Biochemist: Which surface of the target does this binder cover?

Structural biologist: The target is a DUF424 domain-containing protein from unclassified Candidatus Bathyarchaeota. The 89-residue minibinder pairs with a strand near its C-terminus and spreads over a nearby loop, other strands and a helix. All structures and outcomes here are computed predictions, with no assay behind them.

Biochemist: The target sequence is: MRDKGEFHPSIPCVSVYVNIWRWPRCVMVSVCDEELLGKVLREGDLVFEVNEKFYKGSRMTVEEALVHLRNCNIANLVGEKIVEAAIKEKIVHPEAVIRIAGIPHAQIVRM

The starting binder, our first baseline, is: RRFSVENTARARPGVLILRARLFEDQDGRLILRYAGAATDDPRLEEFTYIVAARADDGSYLLIRVTFRRVSIDPDGLTWHFRAEAEQLN

Structure prediction before any mutation:
């Protein structure tokens, strides 16, 4: 607060879903902020669904998700928490981010 | 289903910034707008994105979009890719 807002050191907050896709020679990681799962984002003609089949995998902390993002060939991210963290860690270039109905979305490709 | 992809790719220090729009061919409907980053290594000739989308009829689409480089402008700043999309499911 005080009591809750001045929280003592504790377990890292689980806040994202991480799904991992594996093909020969390729690992793809899709991540969404947990509160976005299943939501439909609409902007003009575009309808972007935070699709459960695509994004729903293991729940984890942002820090745990970043480990997977550093070790993948393709990443697909949606949400303020994961995108801002990925930018801070220099995993995502800020110019590679778009916003759909105010929500940031980014994709990365690494060889 | 058939898809078409419009894209642009612009180089920045150490990275290639890609913008793309994916359309469902039958009615020209925009089904995906995205941006991504890739290495600006000139040996990068082909790369793939995997995306999910929802068709007009409610069908879930898992789509592989493959970008194959056609040319790089003389100043090195604009890269030109041919893009093809293939439904995976």

Does changing the binder's Ala52 to Pro disrupt association?

Structural biologist: Yes, association is predicted to suffer. Either residue rests against target Phe54, but binder Arg12, Ile17 and Leu32 lose their packing with target Glu95, Ala96 and Phe48, respectively. Proline constrains the backbone and may shift how this version of the sheet sits. The baseline stays.

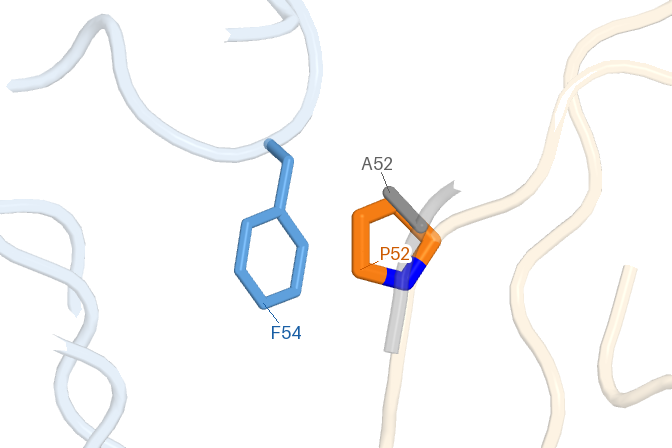
Ala52 to Pro beside target Phe54, with the old side chain gray, the new one orange and target residues blue. Each close-up shows one of several predicted models, with close polar atoms joined by dashes; only those that persist from model to model count as bonds in the text.

Biochemist: Suppose Val15 to Asn were present. Would this be a poorer binder?

Structural biologist: Yes, a far poorer one in the prediction. Val15, on the binder's second strand, lies against target His93, whereas the variant has no reliable placement. A polar amide probably suits that contact and the strand less well. Valine stays.

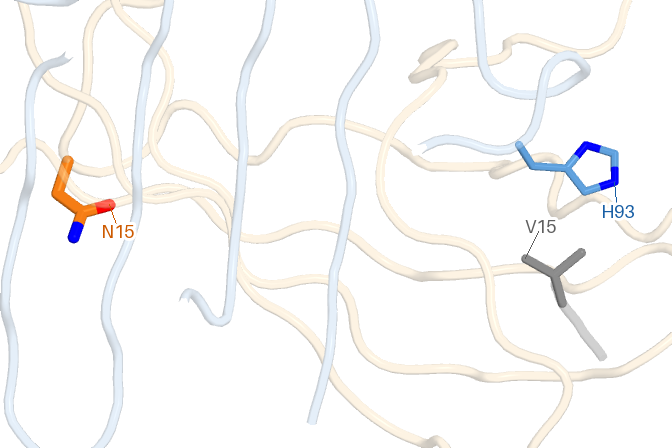
Val15 to Asn, overlaid on the baseline's pose near target His93.

Biochemist: With Ile17 to Ser and Ala35 to Trp, does the binder hold on as well as before?

Structural biologist: No, it is predicted to hold on far less well, so neither is kept. Binder Ile17 covers target His93, Glu95 and Ala96, while binder Ala35 touches Ala96 and pairs with the backbone of target Gln107. No dependable complex emerges for the variant. Serine may remove packing and tryptophan may crowd the pairing, but their effects cannot be separated.

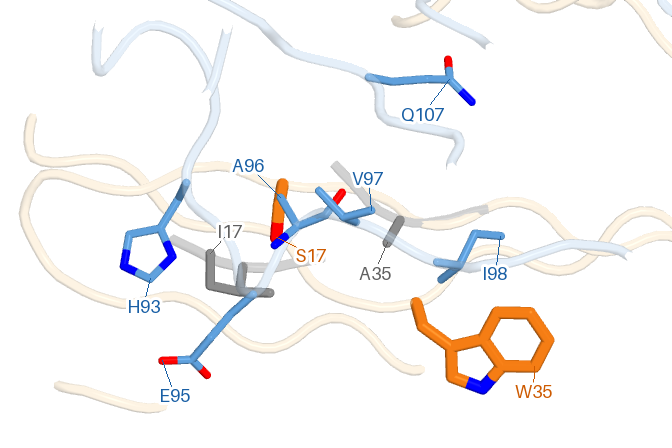
Ile17 to Ser and Ala35 to Trp, overlaid on the baseline's pose near target His93, Glu95, Ala96 and Gln107.

Biochemist: Is the Thr48 to Phe variant worse at binding than the baseline?

Structural biologist: Yes, its computed binding is far worse, and threonine stays. On the binder's fourth strand, Thr48 only grazes target Ile74 and Val109. A large ring may be hard to accommodate in this baseline, though the variant's placement is too uncertain to tell.

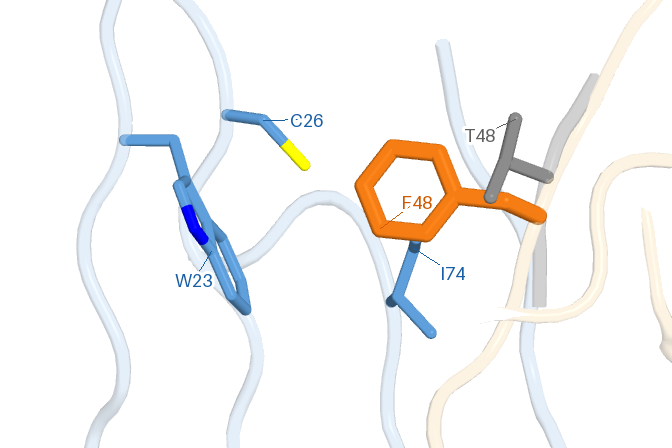
Thr48 to Phe near target Trp23, Cys26 and Ile74.

Biochemist: Were the binder to carry Gly36 to Glu, how would it fare?

Structural biologist: The prediction puts it far below the baseline, so glycine remains. Gly36 sits on the binder's third strand, the pairing strand, just brushing target Ala96 and Gln107. The variant finds no convincing fit, perhaps because a long, charged side chain has no room there.

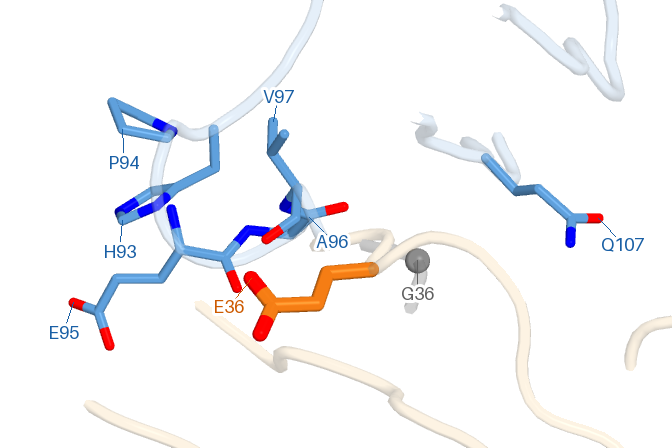
Gly36 to Glu, overlaid on the baseline's pose near target His93 through Val97 and Gln107.

Biochemist: Does Tyr49 to Leu leave binding unchanged?

Structural biologist: No, predicted binding goes up. Both side chains reach from the fourth strand to target Gln107 and Val109, and binder Arg19 now also meets target Ile98. The smaller leucine may let the surfaces settle differently, though the contacts offer little explanation. This becomes the baseline.

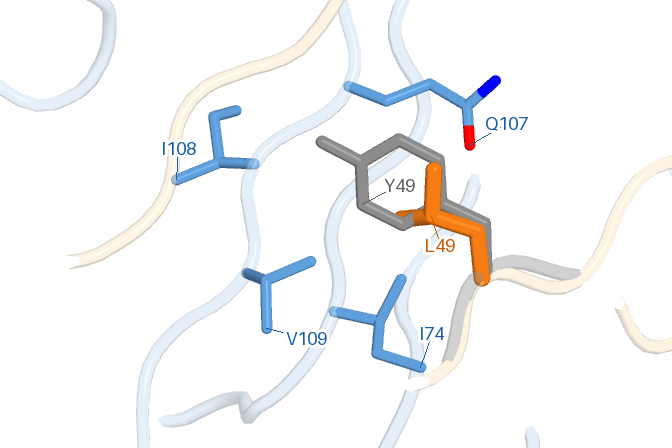
Tyr49 to Leu beside target Ile74, Gln107, Ile108 and Val109.

Biochemist: Do Arg12 to Ala and Tyr60 to Ala together disrupt association?

Structural biologist: Yes, modelled association is severely disrupted. Binder Arg12 forms a salt bridge with target Glu95, and binder Tyr60 leans on target Asn51 and Lys53. Alanines offer neither the charge nor the broad surface, and the variant cannot be placed reliably. Either loss could be responsible, and neither substitution is kept.

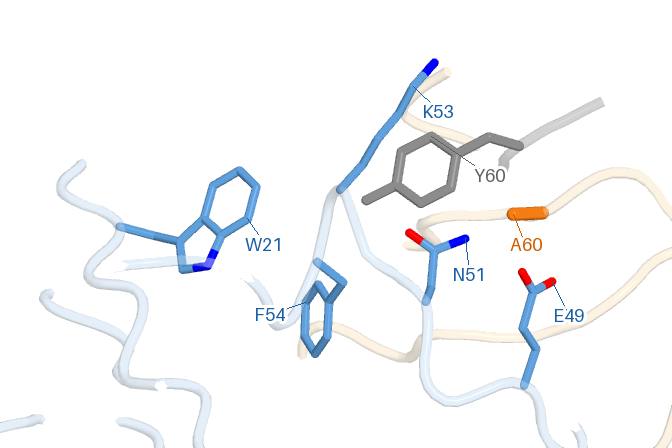
Tyr60 to Ala near target Trp21, Glu49, Asn51, Lys53 and Phe54.

Biochemist: Suppose Ala20 to Tyr and Ala52 to Pro were both present. Would the binder be poorer?

Structural biologist: No, it is predicted to be better. Ala20, on the binder's second strand, has no steady partner, whereas tyrosine packs against target Gln107 and hydrogen-bonds to it. Binder Pro52 keeps target Phe54 and adds Asn51. It is tempting to credit tyrosine, but proline's earlier setback comes from a different baseline, and tyrosine is not tried alone. Both join the baseline.

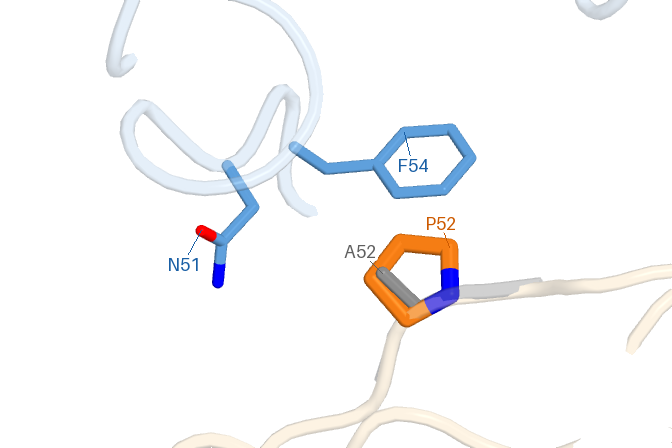
Ala52 to Pro beside target Asn51 and Phe54.

Biochemist: Does the Leu62 to Met variant still hold on as well?

Structural biologist: Yes, about as well in the prediction. Leu62, on the binder's fifth strand, touches target Phe54. Methionine keeps that contact and reaches target Trp21, while binder Ala35 picks up target Ile98. Either hydrophobic side chain seems adequate, and leucine stays.

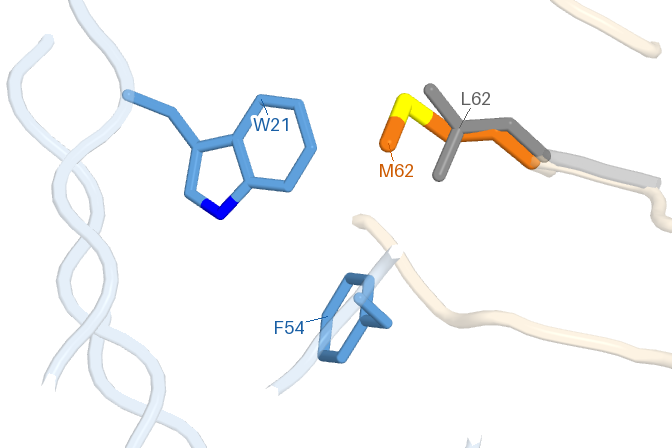
Leu62 to Met beside target Trp21 and Phe54.

Biochemist: Is the Asp40 to Val variant worse at binding than the baseline?

Structural biologist: No, its predicted binding is far better. Asp40, on the binder's third strand, makes no lasting contact, but valine nestles against target Val109. Hydrogen bonds also appear from binder Arg19 to the backbone of target Val97, and from binder Tyr34 to target Asn76 and His105. Valine favors strands and suits a nonpolar neighbor, so it may seat the whole strand better. This is the new baseline.

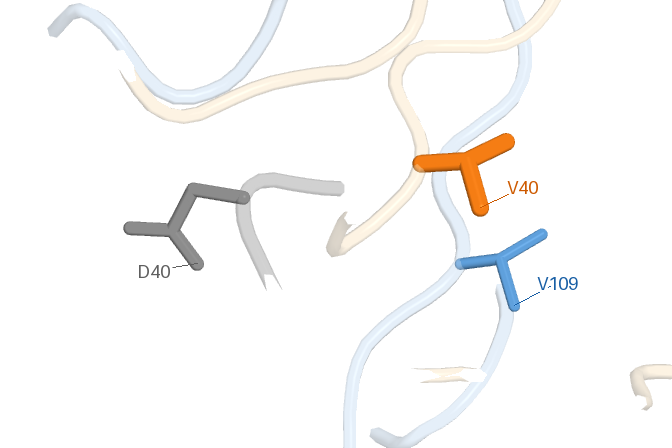
Asp40 to Val beside target Val109, with the old binder overlaid on the new pose.

Biochemist: Were the binder to carry Tyr60 to Phe, how would it fare?

Structural biologist: It is expected to be on par with the baseline. Either ring lies against target Asn51, Lys53 and Phe54, suggesting that the hydroxyl contributes little. Tyrosine is retained.

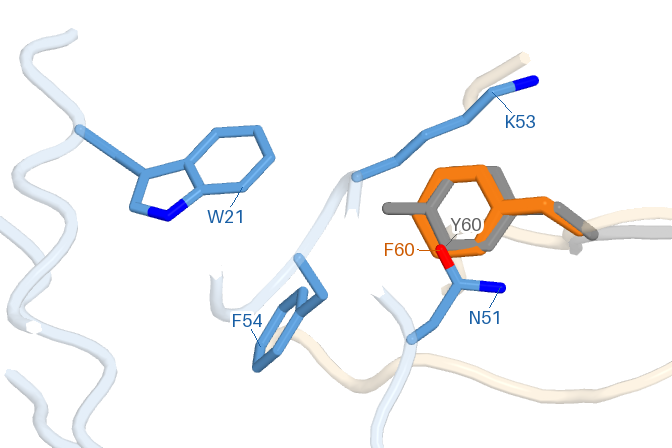
Tyr60 to Phe near target Trp21, Asn51, Lys53 and Phe54.

Biochemist: Does Ala38 to Met leave binding unchanged?

Structural biologist: Yes, computed binding is essentially unchanged. Both residues touch target Gln107 from the pairing strand. With methionine, binder Asp41, Leu49 and Ile50 lose packing with target Met111, Gln107 and Ile74, respectively, at no evident cost. Alanine stays.

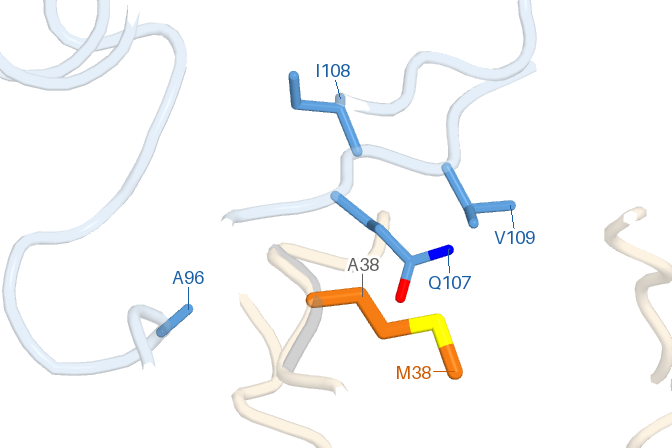
Ala38 to Met near target Ala96, Gln107, Ile108 and Val109.

Biochemist: On the present baseline, does Thr48 to Phe disrupt association?

Structural biologist: No, predicted association is about the same. Where threonine skims the surface, the ring rests on target Cys26 and Ile74. Among other shifts, binder Ile50 loses target Ile74 and binder Tyr60 loses target Phe54, so gains and losses may cancel. Threonine stays, but the contrast with the earlier step suggests that this substitution's cost depends on the surrounding sequence.

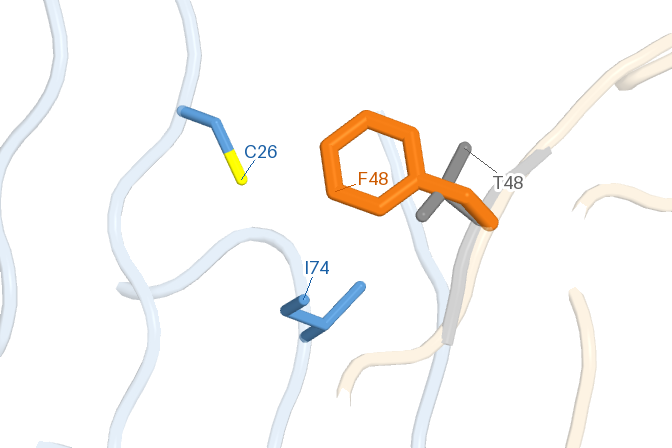
Thr48 to Phe beside target Cys26 and Ile74.

Biochemist: Suppose Arg43 to Met were present. Would the binder be poorer?

Structural biologist: No, it is modelled as about equally good. Arg43, in a binder loop, touches target Met111. With methionine, both this position and binder Asp41 let go of Met111, so those contacts appear dispensable. The baseline stands.

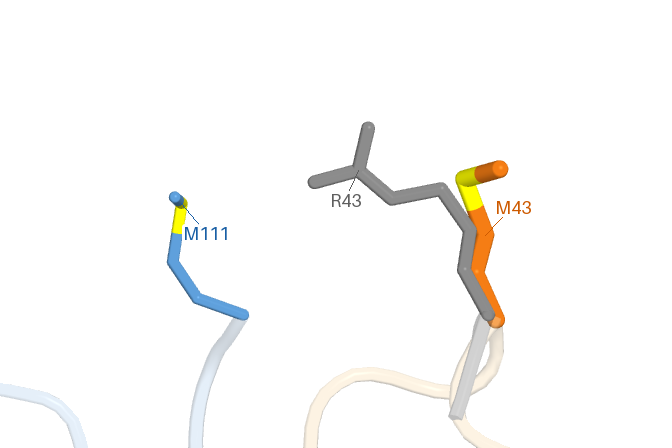
Arg43 to Met near target Met111.

Biochemist: Does the Leu44 to Trp variant hold on as well as before?

Structural biologist: Yes, about as well, by prediction. In that same loop, leucine meets target Val109, Arg110 and Met111. Tryptophan keeps Arg110 and Met111, while binder Arg43 loses Met111. The end of the target chain seems to tolerate bulk without rewarding it, and leucine remains.

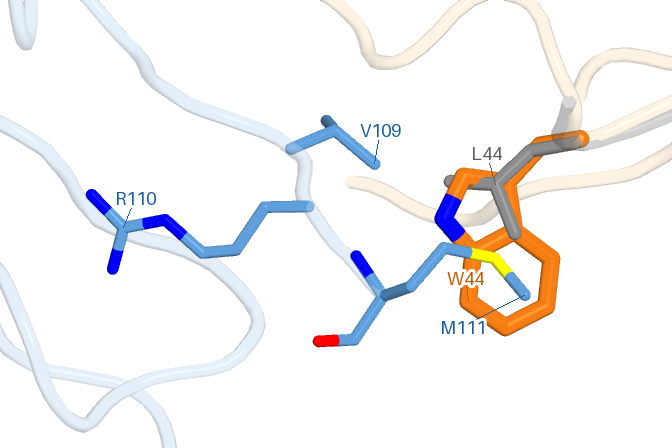
Leu44 to Trp beside target Val109, Arg110 and Met111.

Biochemist: Is the Leu32 to Glu variant worse at binding than the baseline?

Structural biologist: No, it is predicted to be equivalent. Leu32, on the binder's third strand, contacts target Asp45 and Leu46. Glutamate keeps only Leu46, perhaps turning its charge toward solvent. It is not carried forward.

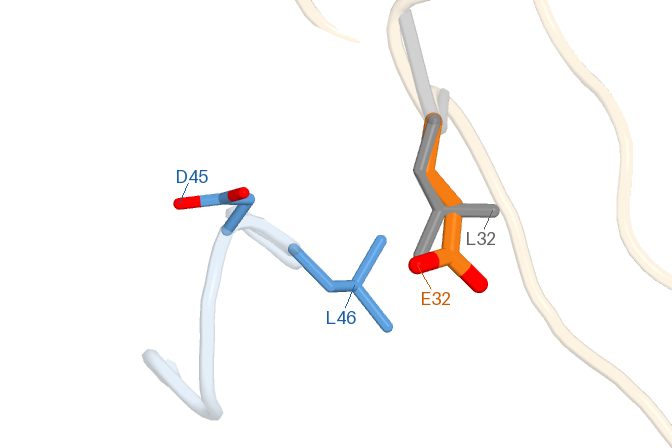
Leu32 to Glu near target Asp45 and Leu46.

Biochemist: Were the binder to carry Leu49 to Tyr, how would it fare?

Structural biologist: Likely on par with the baseline, the prediction says. Tyrosine keeps target Gln107 and Val109, adds Ile74 and Ile108, and hydrogen-bonds to the Val109 backbone. Binder Tyr34 gains target Gln107, while binder Asp41 and Ile50 lose packing with target Met111 and Ile74, respectively. Leucine stays, though its earlier advantage apparently depends on context.

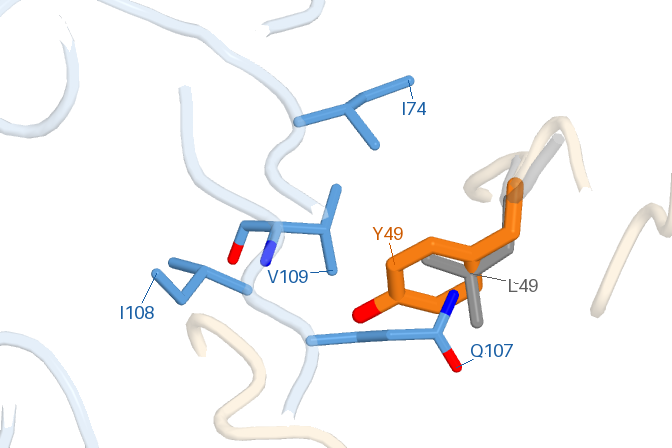
Leu49 to Tyr beside target Ile74, Gln107, Ile108 and Val109.

Biochemist: Which design comes out best?

Structural biologist: The one carrying Tyr49 to Leu, Ala20 to Tyr, Ala52 to Pro and Asp40 to Val. It is predicted to bind far better than the start, with a confidently modelled interface.

Its sequence is: RRFSVENTARARPGVLILRYRLFEDQDGRLILRYAGAATVDPRLEEFTLIVPARADDGSYLLIRVTFRRVSIDPDGLTWHFRAEAEQLN

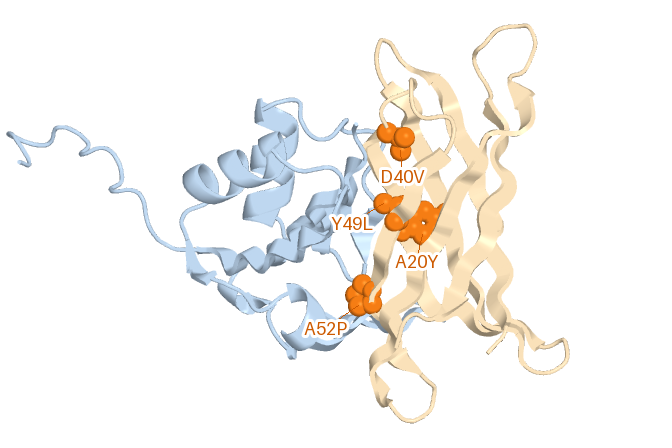
The whole final complex, with the target pale blue, the binder pale orange and side chains that differ from the start as orange spheres.

Biochemist: So what does this target want from a binder?

Structural biologist: The predictions favor a strand that pairs with the backbone of target Gln107 and Val109, here through binder Ala37, Thr39 and the adjoining Asp41. They favor nonpolar side chains around target Val109, most clearly valine over aspartate at binder position 40, with leucine or tyrosine at 49. Binder Tyr20 and Tyr34 add hydrogen bonds, though Tyr20's benefit is seen only together with Pro52.

At the target's His93 to Ala96 loop, the favored designs keep hydrophobic Val15 and Ile17 on the binder, with positive Arg12 facing target Glu95. Near target Phe54, they keep an aromatic ring at binder position 60 and a hydrophobic side chain at 62. Binder positions 32, 38, 43 and 44 tolerate the substitutions tried.

In the binder, the predictions argue against asparagine at 15, glutamate at 36, serine at 17 combined with tryptophan at 35, and alanines at both 12 and 60. Phenylalanine at 48 and proline at 52 call for caution, since their predicted effects vary with the rest of the design.